# Fitting a nanobody to the strands of a DUF5666 domain

A binder at this site has to satisfy polar and nonpolar chemistry side by side. The target, a DUF5666 domain-containing protein from a Vulcanimicrobiota bacterium, presents strands on which valine and leucine lie among glutamine, glutamate and histidine. Covering the greasy side chains releases water, but covering the polar ones is costly unless they find new partners.

Target sequence: MFSSIVRPSLGALFLAATLAPGLASASTVSASLVPDGTYVVQVEAVKDAQHALVLLPNGMETPLTATGSASFAKVKPHQQLRVSIIAGKTPVLAVTRR

Starting nanobody: EVQLVESGGGLVQAGGSLRLSCAASGSISSILLQRWYRQAPGKQRELVASISSNGMIYYVDSVKGRFTISRDNAENTLYLQMNSLKPEDTAVYYCWDKLGDKGLVDYWGQGTQVTVSS

Predicted complex (target, then binder):
Amino acid sequence: MFSSIVRPSLGALFLAATLAPGLASASTVSASLVPDGTYVVQVEAVKDAQHALVLLPNGMETPLTATGSASFAKVKPHQQLRVSIIAGKTPVLAVTRR
Amino acid sequence: EVQLVESGGGLVQAGGSLRLSCAASGSISSILLQRWYRQAPGKQRELVASISSNGMIYYVDSVKGRFTISRDNAENTLYLQMNSLKPEDTAVYYCWDKLGDKGLVDYWGQGTQVTVSS
Repeated sequence: MFSSIVRPSLGALFLAATLAPGLASASTVSASLVPDGTYVVQVEAVKDAQHALVLLPNGMETPLTATGSASFAKVKPHQQLRVSIIAGKTPVLAVTRR
Repeated sequence: EVQLVESGGGLVQAGGSLRLSCAASGSISSILLQRWYRQAPGKQRELVASISSNGMIYYVDSVKGRFTISRDNAENTLYLQMNSLKPEDTAVYYCWDKLGDKGLVDYWGQGTQVTVSS
């Protein structure tokens, strides 16, 4: 048992955030910190046509924001995508067939 | 609810091997991502290895070539084969599962101690 802290909604008392340093298990990185390039990722969740959470090849998760004509509308969890990340945004993406 | 139970830890001499298991029980629906973490005394918990539902695998550099993550979907069990163990691998090892059904929910095991003596 590594934490007795319940994750409360907004306005929670001081206990939750200050005593959970080991929760670096949320290995999430801002997309703005991902070097520009093309990546093969796995979809973890799709929030809407412009926003999805993905797993990067380095084991980190990142929220992606689709721009231009790119869209997550036909994307589902577990799918593998080829995405472009440029300045923290995803202007190009495609579901990979393999 | 899902419970994760690690096993296979223990005391081993440097150069030895251990195989950790993480058995999942309860209402297991759709596993998106599984990881092993470790935490040495006085240090922050660190990612060791991960495996995604579609087979993407990652290792931290310090364990590449020595550790192998795998899973048995029929038994709902995640494994970590640890070879060529070093004293710096001494830590409590935790398994972690993320399920994707009805919103992302993650679960932690209680941990298993690995101690590598020189």

Both chains are numbered sequentially, with no antibody numbering scheme. Every structure and effect on binding here is computed, a presumably reasonable guess that has not been measured.

At the start, the nanobody's CDR2 loop surrounds target Gln42 with hydrogen bonds from Ser52, Ser53 and Asn54. CDR1 meets target His78 and Leu55, while Lys98 in CDR3 forms a salt bridge with target Glu61. Each trial makes one or more swaps in the best design so far.

## Trial 1: S30R

Due to S30R, the predicted interaction is undermined. Binder Ser30, in CDR1, hydrogen-bonds to target His78, whereas the arginine variant cannot be placed on the target with confidence. A long, charged side chain may be a poor substitute for a small hydroxyl at such close range. The starting design stays.

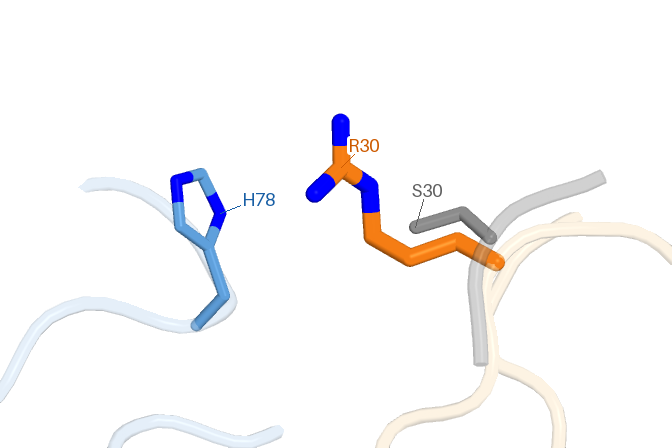
S30R beside target His78, with the old side chain in gray, the new one in orange and target residues in blue. Each close-up shows one of several predicted models, with close polar atoms joined by dashes; some don't hold up in repeat predictions, and the text doesn't count them.

## Trial 2: L32M, S50V and Y58T

The combined L32M, S50V and Y58T change is predicted to hurt binding. In CDR1, Leu32 lies against target Glu44 and His78 and bonds to Gln42 through its backbone. In CDR2, Ser50 only grazes target Gly59, and Tyr58 covers Asn58 and Gly59.

The variant has no reliable bound structure. Threonine offers less surface than the tyrosine ring, but any of the swaps could be responsible, and none is kept.

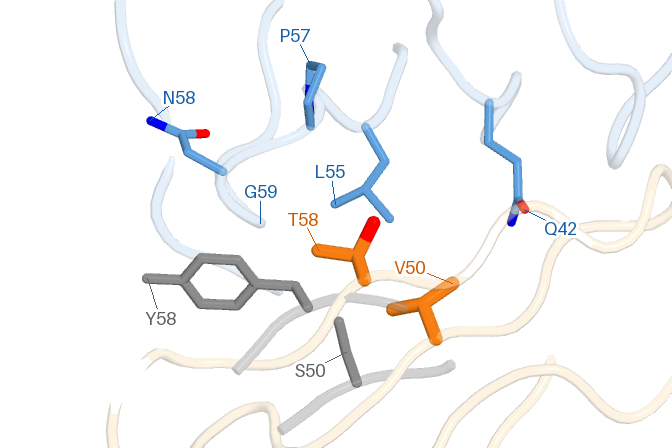
Y58T and S50V near target Leu55, Pro57, Asn58 and Gly59.

## Trial 3: L32I, R35K and S52Y

The outcome of L32I, R35K and S52Y is a predicted loss of binding to the target. Besides altering the branching at binder position 32, these swaps replace two hydrogen-bonding residues: Arg35 of CDR1, which reaches the backbone of target Gly59, and Ser52, which meets Gln42. Lysine has fewer donors than arginine, and tyrosine carries its hydroxyl much farther out than serine. Either could matter, but the variant's placement is too uncertain to say. All three are dropped.

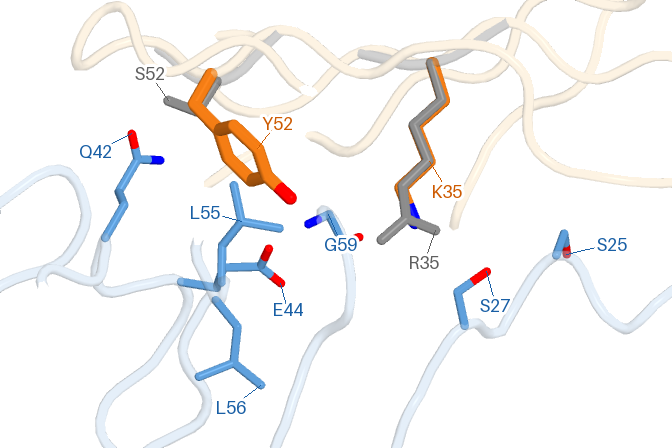
S52Y and R35K with target Ser27, Gln42, Leu55 and Gly59.

## Trial 4: N54L, M56W and G100V

Against the best design so far, the N54L, M56W and G100V variant wins on predicted affinity. Binder Asn54 hydrogen-bonds to target Gln42 and the His78 backbone; leucine gives up those bonds and rests on target Gln42, Gln80 and Arg98. Binder Met56 touches target Val41 and Gln42, while tryptophan also spans Val40, Leu55, Pro57 and Gln80. In CDR3, Val100 finds target Pro77, where glycine has no steady contact.

The nanobody shifts, bringing its Leu104 against target Glu44 and breaking the backbone bonds from its Leu32 and Ser53 to Gln42. Broader nonpolar burial plausibly outweighs the lost hydrogen bonds, though the credit belongs to the swaps as a group. All three carry forward.

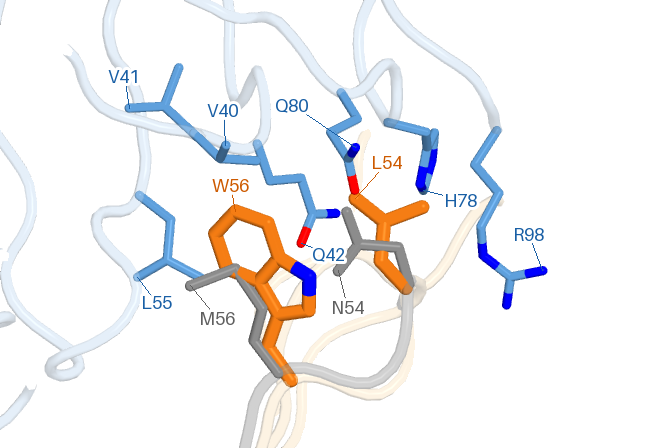
M56W and N54L among target Val40, Val41, Gln42, Leu55, Gln80 and Arg98.

## Trial 5: L32V and D101S

Due to L32V and D101S, the modelled interaction is reinforced. Binder Leu32 leans on target Glu44 and His78. As the nanobody settles into a new position, Val32 keeps the His78 contact and regains the backbone hydrogen bond to Gln42, perhaps because a shorter side chain lets the loop approach.

Neither Asp101 nor Ser101 in CDR3 touches the target consistently, although removing a negative charge might suit a site bearing two glutamates. The two effects cannot be separated, and both swaps are kept.

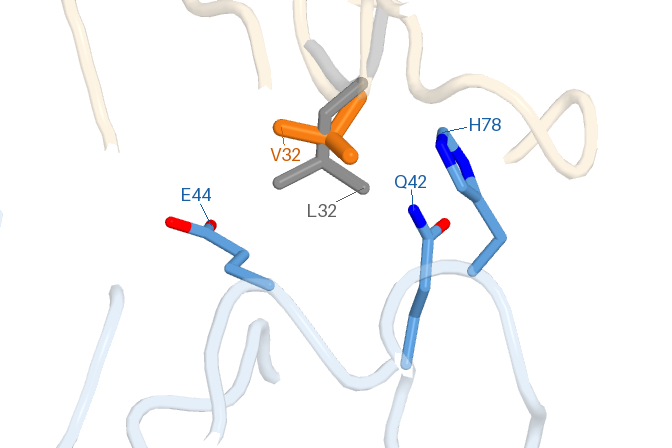
L32V next to target Gln42, Glu44 and His78.

## Trial 6: V32Y and K98R

The V32Y and K98R change hurts predicted binding badly. Binder Tyr32 spreads over target Gln42, Val43, Glu44 and His78 and hydrogen-bonds to the backbone of Val43 and Glu44, but lacks valine's backbone bond to Gln42. Binder Arg98 retains the salt bridges that Lys98 now makes with target Glu44 and Glu61.

The complex rearranges, and binder Leu54 loses target Gln80 while binder Trp56 loses target Leu56. The bulky ring may be buying local contacts at the expense of CDR2 packing. The trial 5 design stands.

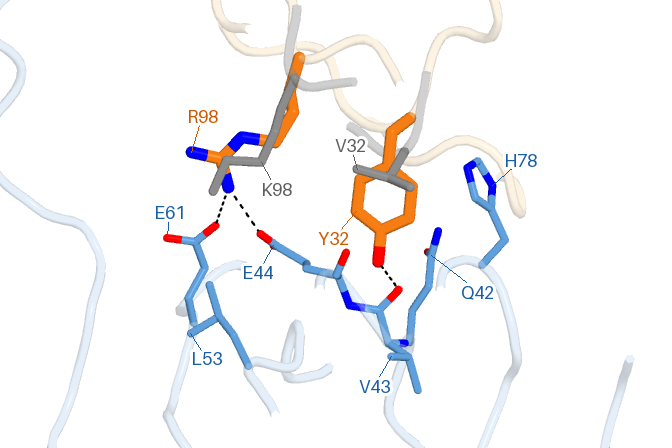
V32Y and K98R with target Gln42, Val43, Glu44, Glu61 and His78.

## Trial 7: S52N, L54Y and Y107F

The outcome of S52N, L54Y and Y107F is a large predicted loss of binding. Binder Ser52 bonds to target Gln42, Leu54 sits on Gln42 and Gln80, and Tyr107 in CDR3 has no lasting contact. No dependable complex emerges for the variant. Enlarging two neighbours of Gln42 at once could crowd it, but this remains a guess, and the swaps are discarded.

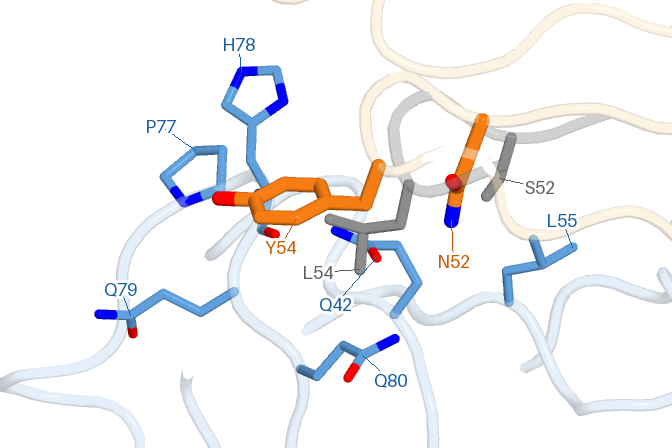
L54Y and S52N near target Gln42, His78, Gln79 and Gln80.

## Trial 8: W56R

Against the best design so far, the W56R variant loses heavily on predicted affinity. Binder Trp56 covers target Val40, Val41, Gln42, Leu55, Leu56, Pro57 and Gln80, and with arginine the binding arrangement becomes uncertain. This lone swap suggests that the largely nonpolar patch needs a broad, uncharged surface, which a flexible cation cannot supply. Tryptophan stays.

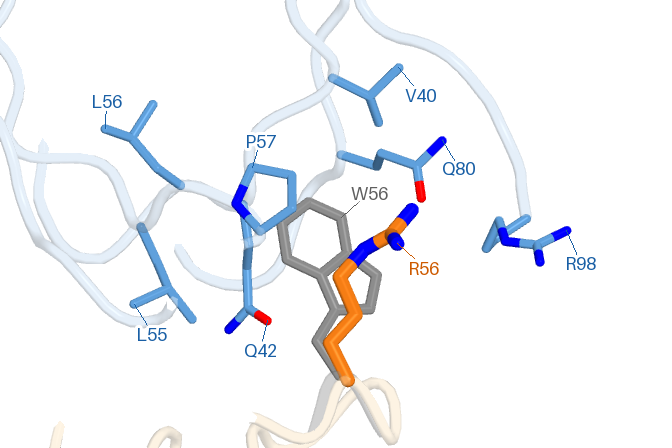
W56R facing target Val40, Gln42, Leu55, Leu56, Pro57 and Gln80.

## Trial 9: S30T, V105W and Y107F

Due to S30T, V105W and Y107F, the computed interaction is undermined. Binder Ser30 only brushes target His78 in this design, and threonine makes fuller contact. In CDR3, Val105 skims target Ser9, while Trp105 finds no steady partner, and neither does Tyr107 or Phe107.

The nanobody moves, costing its Val32 the backbone bond to target Gln42 and its Leu104 the contact with Glu44. These indirect losses may outweigh the gain at His78. Nothing carries forward.

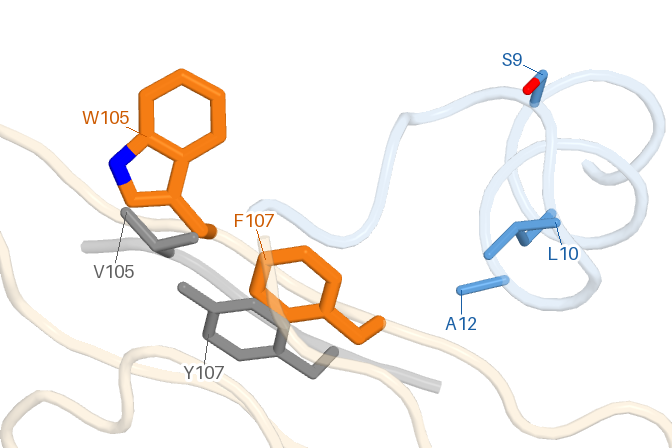
V105W and Y107F near target Ser9, Leu10 and Ala12.

## Trial 10: K98R

The K98R change is predicted to help binding. Lysine and arginine both bridge to target Glu44 and Glu61, and the accompanying shift actually takes binder Leu104 off Glu44, so the contacts alone do not explain the gain. Arginine's wide guanidinium group may engage two carboxylates with better geometry.

The swap is kept. Because trial 6 starts from the same design and also contains K98R, its large loss now points to V32Y.

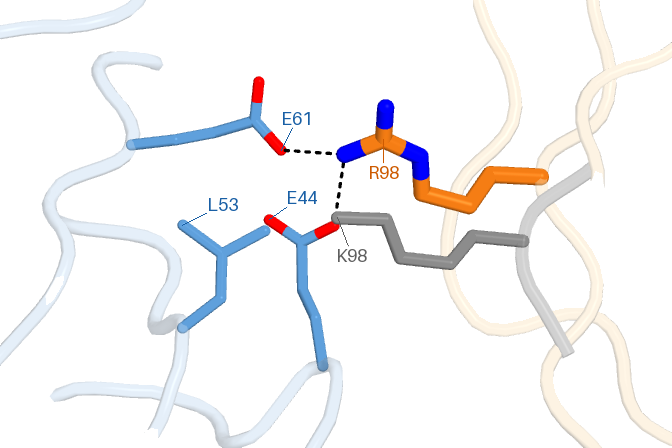
K98R with target Glu44, Leu53 and Glu61.

## Trial 11: I31L

The outcome of I31L is a steep loss of predicted binding. Either residue at this CDR1 position makes only glancing contact with target His78. However, the nanobody shifts, and its Ser30 loses the hydrogen bond to His78 that it has in the best design so far. Isoleucine's branching near the backbone may help shape the loop, though one lost bond hardly explains so large an effect. Ile31 remains.

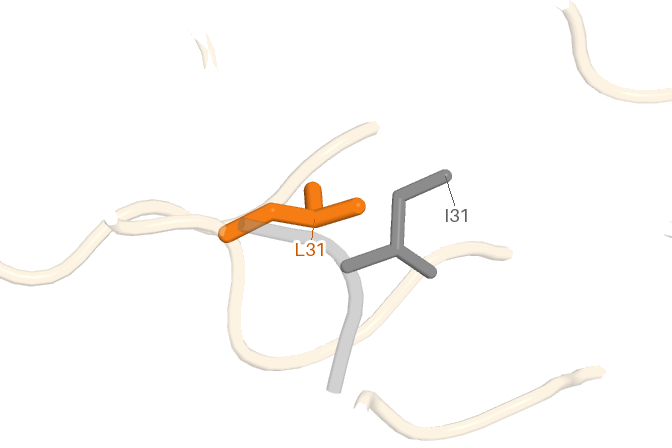
I31L, with no target residue close enough to be drawn.

## Trial 12: V32Y, S52M and Y58I

Against the best design so far, the V32Y, S52M and Y58I variant loses by a wide margin on predicted affinity. Binder Val32 and Ser52 both hydrogen-bond to target Gln42, and Tyr58 lies over Asn58 and Gly59. The variant yields no trustworthy arrangement. Tyr32 is already suspect, methionine lacks serine's hydroxyl, and isoleucine lacks a flat ring, so several causes are possible. All are rejected.

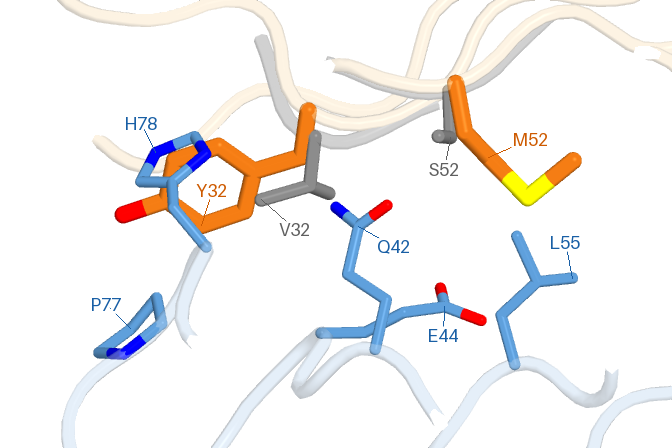
V32Y and S52M near target Gln42, Glu44, Leu55 and His78.

## Trial 13: Y58H and L104R

Due to Y58H and L104R, the predicted interaction is severely undermined. Binder His58 preserves tyrosine's contacts with target Asn58 and Gly59 and adds a hydrogen bond to the Asn58 backbone. In CDR3, Leu104 rests on target Ala45, whereas Arg104 lies against Leu53.

Placing a charge beside a leucine may be costly, as may shrinking the ring at position 58. The new hydrogen bond evidently does not compensate, and neither swap is kept.

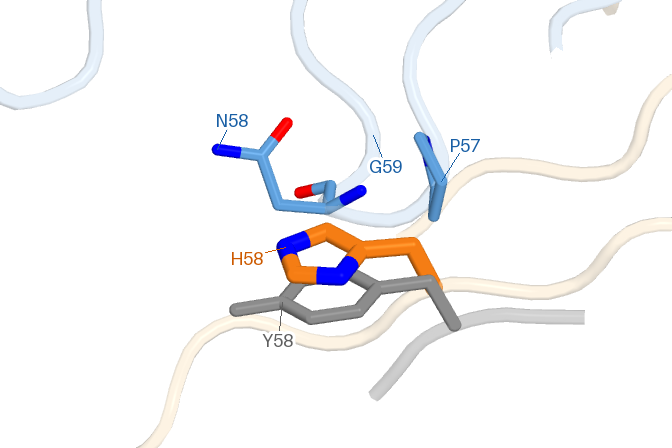
Y58H beside target Pro57, Asn58 and Gly59.

## Trial 14: V32K

The V32K change sharply hurts predicted binding. Binder Val32 nestles against target Glu44 and His78 while its backbone bonds to Gln42. Lysine could in principle pair with Glu44, yet the variant has no convincing bound position. Together with the tyrosine result, this suggests that a compact fit matters more here than extra polar groups. Valine stays.

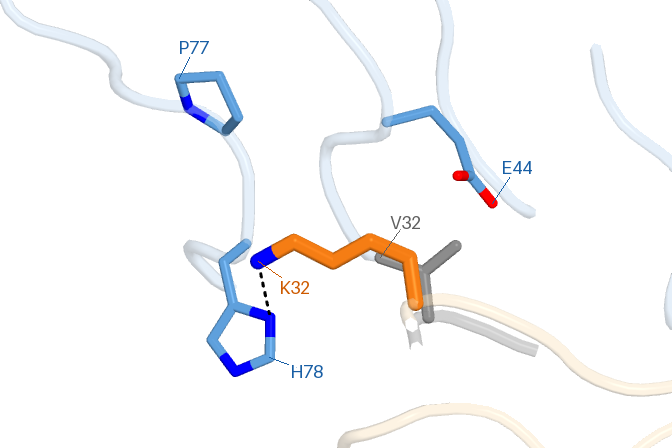
V32K near target Glu44, Pro77 and His78.

## Trial 15: S30N

The outcome of S30N is no real change in predicted binding. The nanobody's position alters, but Asn30 hydrogen-bonds to target His78 as Ser30 does. A small, neutral polar residue seems sufficient, in contrast to the arginine of trial 1. With no clear gain, serine is retained.

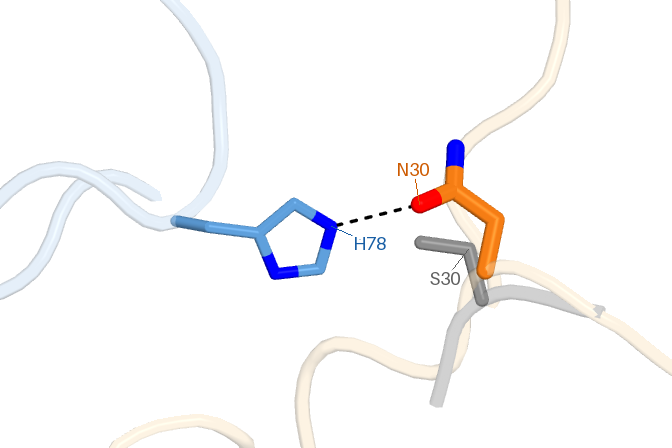
S30N beside target His78.

## Trial 16: L54I

Against the best design so far, the L54I variant ties on predicted affinity. Binder Leu54 contacts target Gln42 and Gln80, while isoleucine keeps only Gln42. The Gln80 contact therefore appears dispensable when a similar aliphatic side chain still covers Gln42. Leucine is retained.

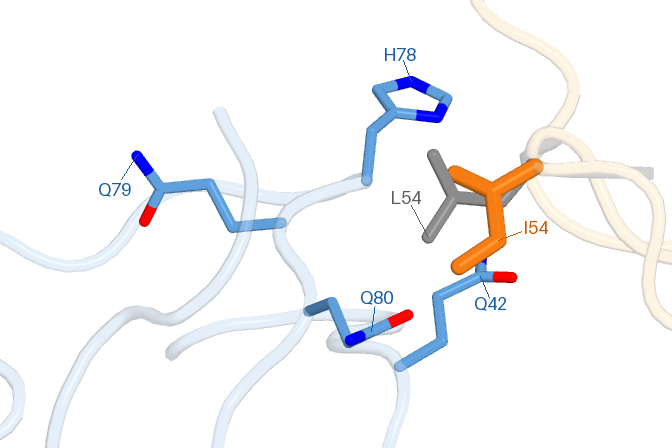
L54I with target Gln42, His78, Gln79 and Gln80.

## What this target wants from a binder

The best design overall comes from trial 10 and carries L32V, N54L, M56W, K98R, G100V and D101S. It is predicted to bind far better than the starting nanobody, with a confidently modelled interface.

Final nanobody: EVQLVESGGGLVQAGGSLRLSCAASGSISSIVLQRWYRQAPGKQRELVASISSLGWIYYVDSVKGRFTISRDNAENTLYLQMNSLKPEDTAVYYCWDRLVSKGLVDYWGQGTQVTVSS

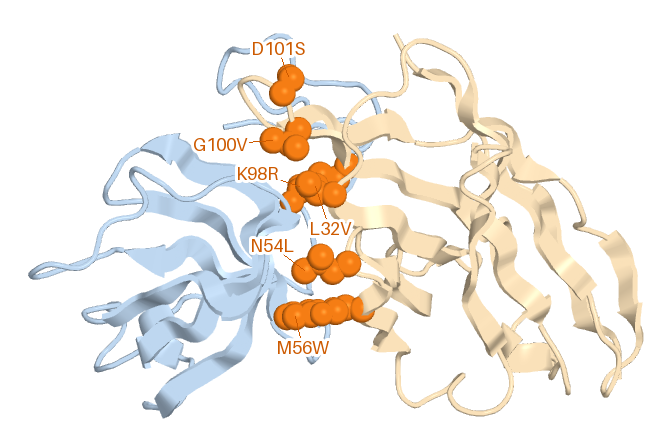
The final complex, with the target in pale blue, the binder in pale orange and side chains that differ from the start as orange spheres.

The predictions favor a polar core around target Gln42 and His78, served by small binder residues: Ser52, Ser53, serine or asparagine at 30, and a compact Val32 whose backbone reaches Gln42. Beside it they favor nonpolar cover, with binder Trp56 across the patch around target Val40, Leu55 and Pro57, and leucine or isoleucine at 54.

For target Glu44 and Glu61, the modelled preference is arginine at binder position 98, joined by binder Arg35, which pairs with Glu61 and bonds to target Ser27. Binder Leu33, Tyr58, Val100 and Leu104 complete the packing on target Leu55, Asn58 and Gly59, Pro77 and Ala45, respectively, though none is tested alone.

The predictions argue against long cations at binder positions 30, 32 and 56, tyrosine at 32, and leucine in place of Ile31. Larger residues at 52 also fare poorly, although always alongside other swaps. An added contact is not enough by itself: the favored designs keep CDR1 against His78 and CDR2 seated on the target's strands.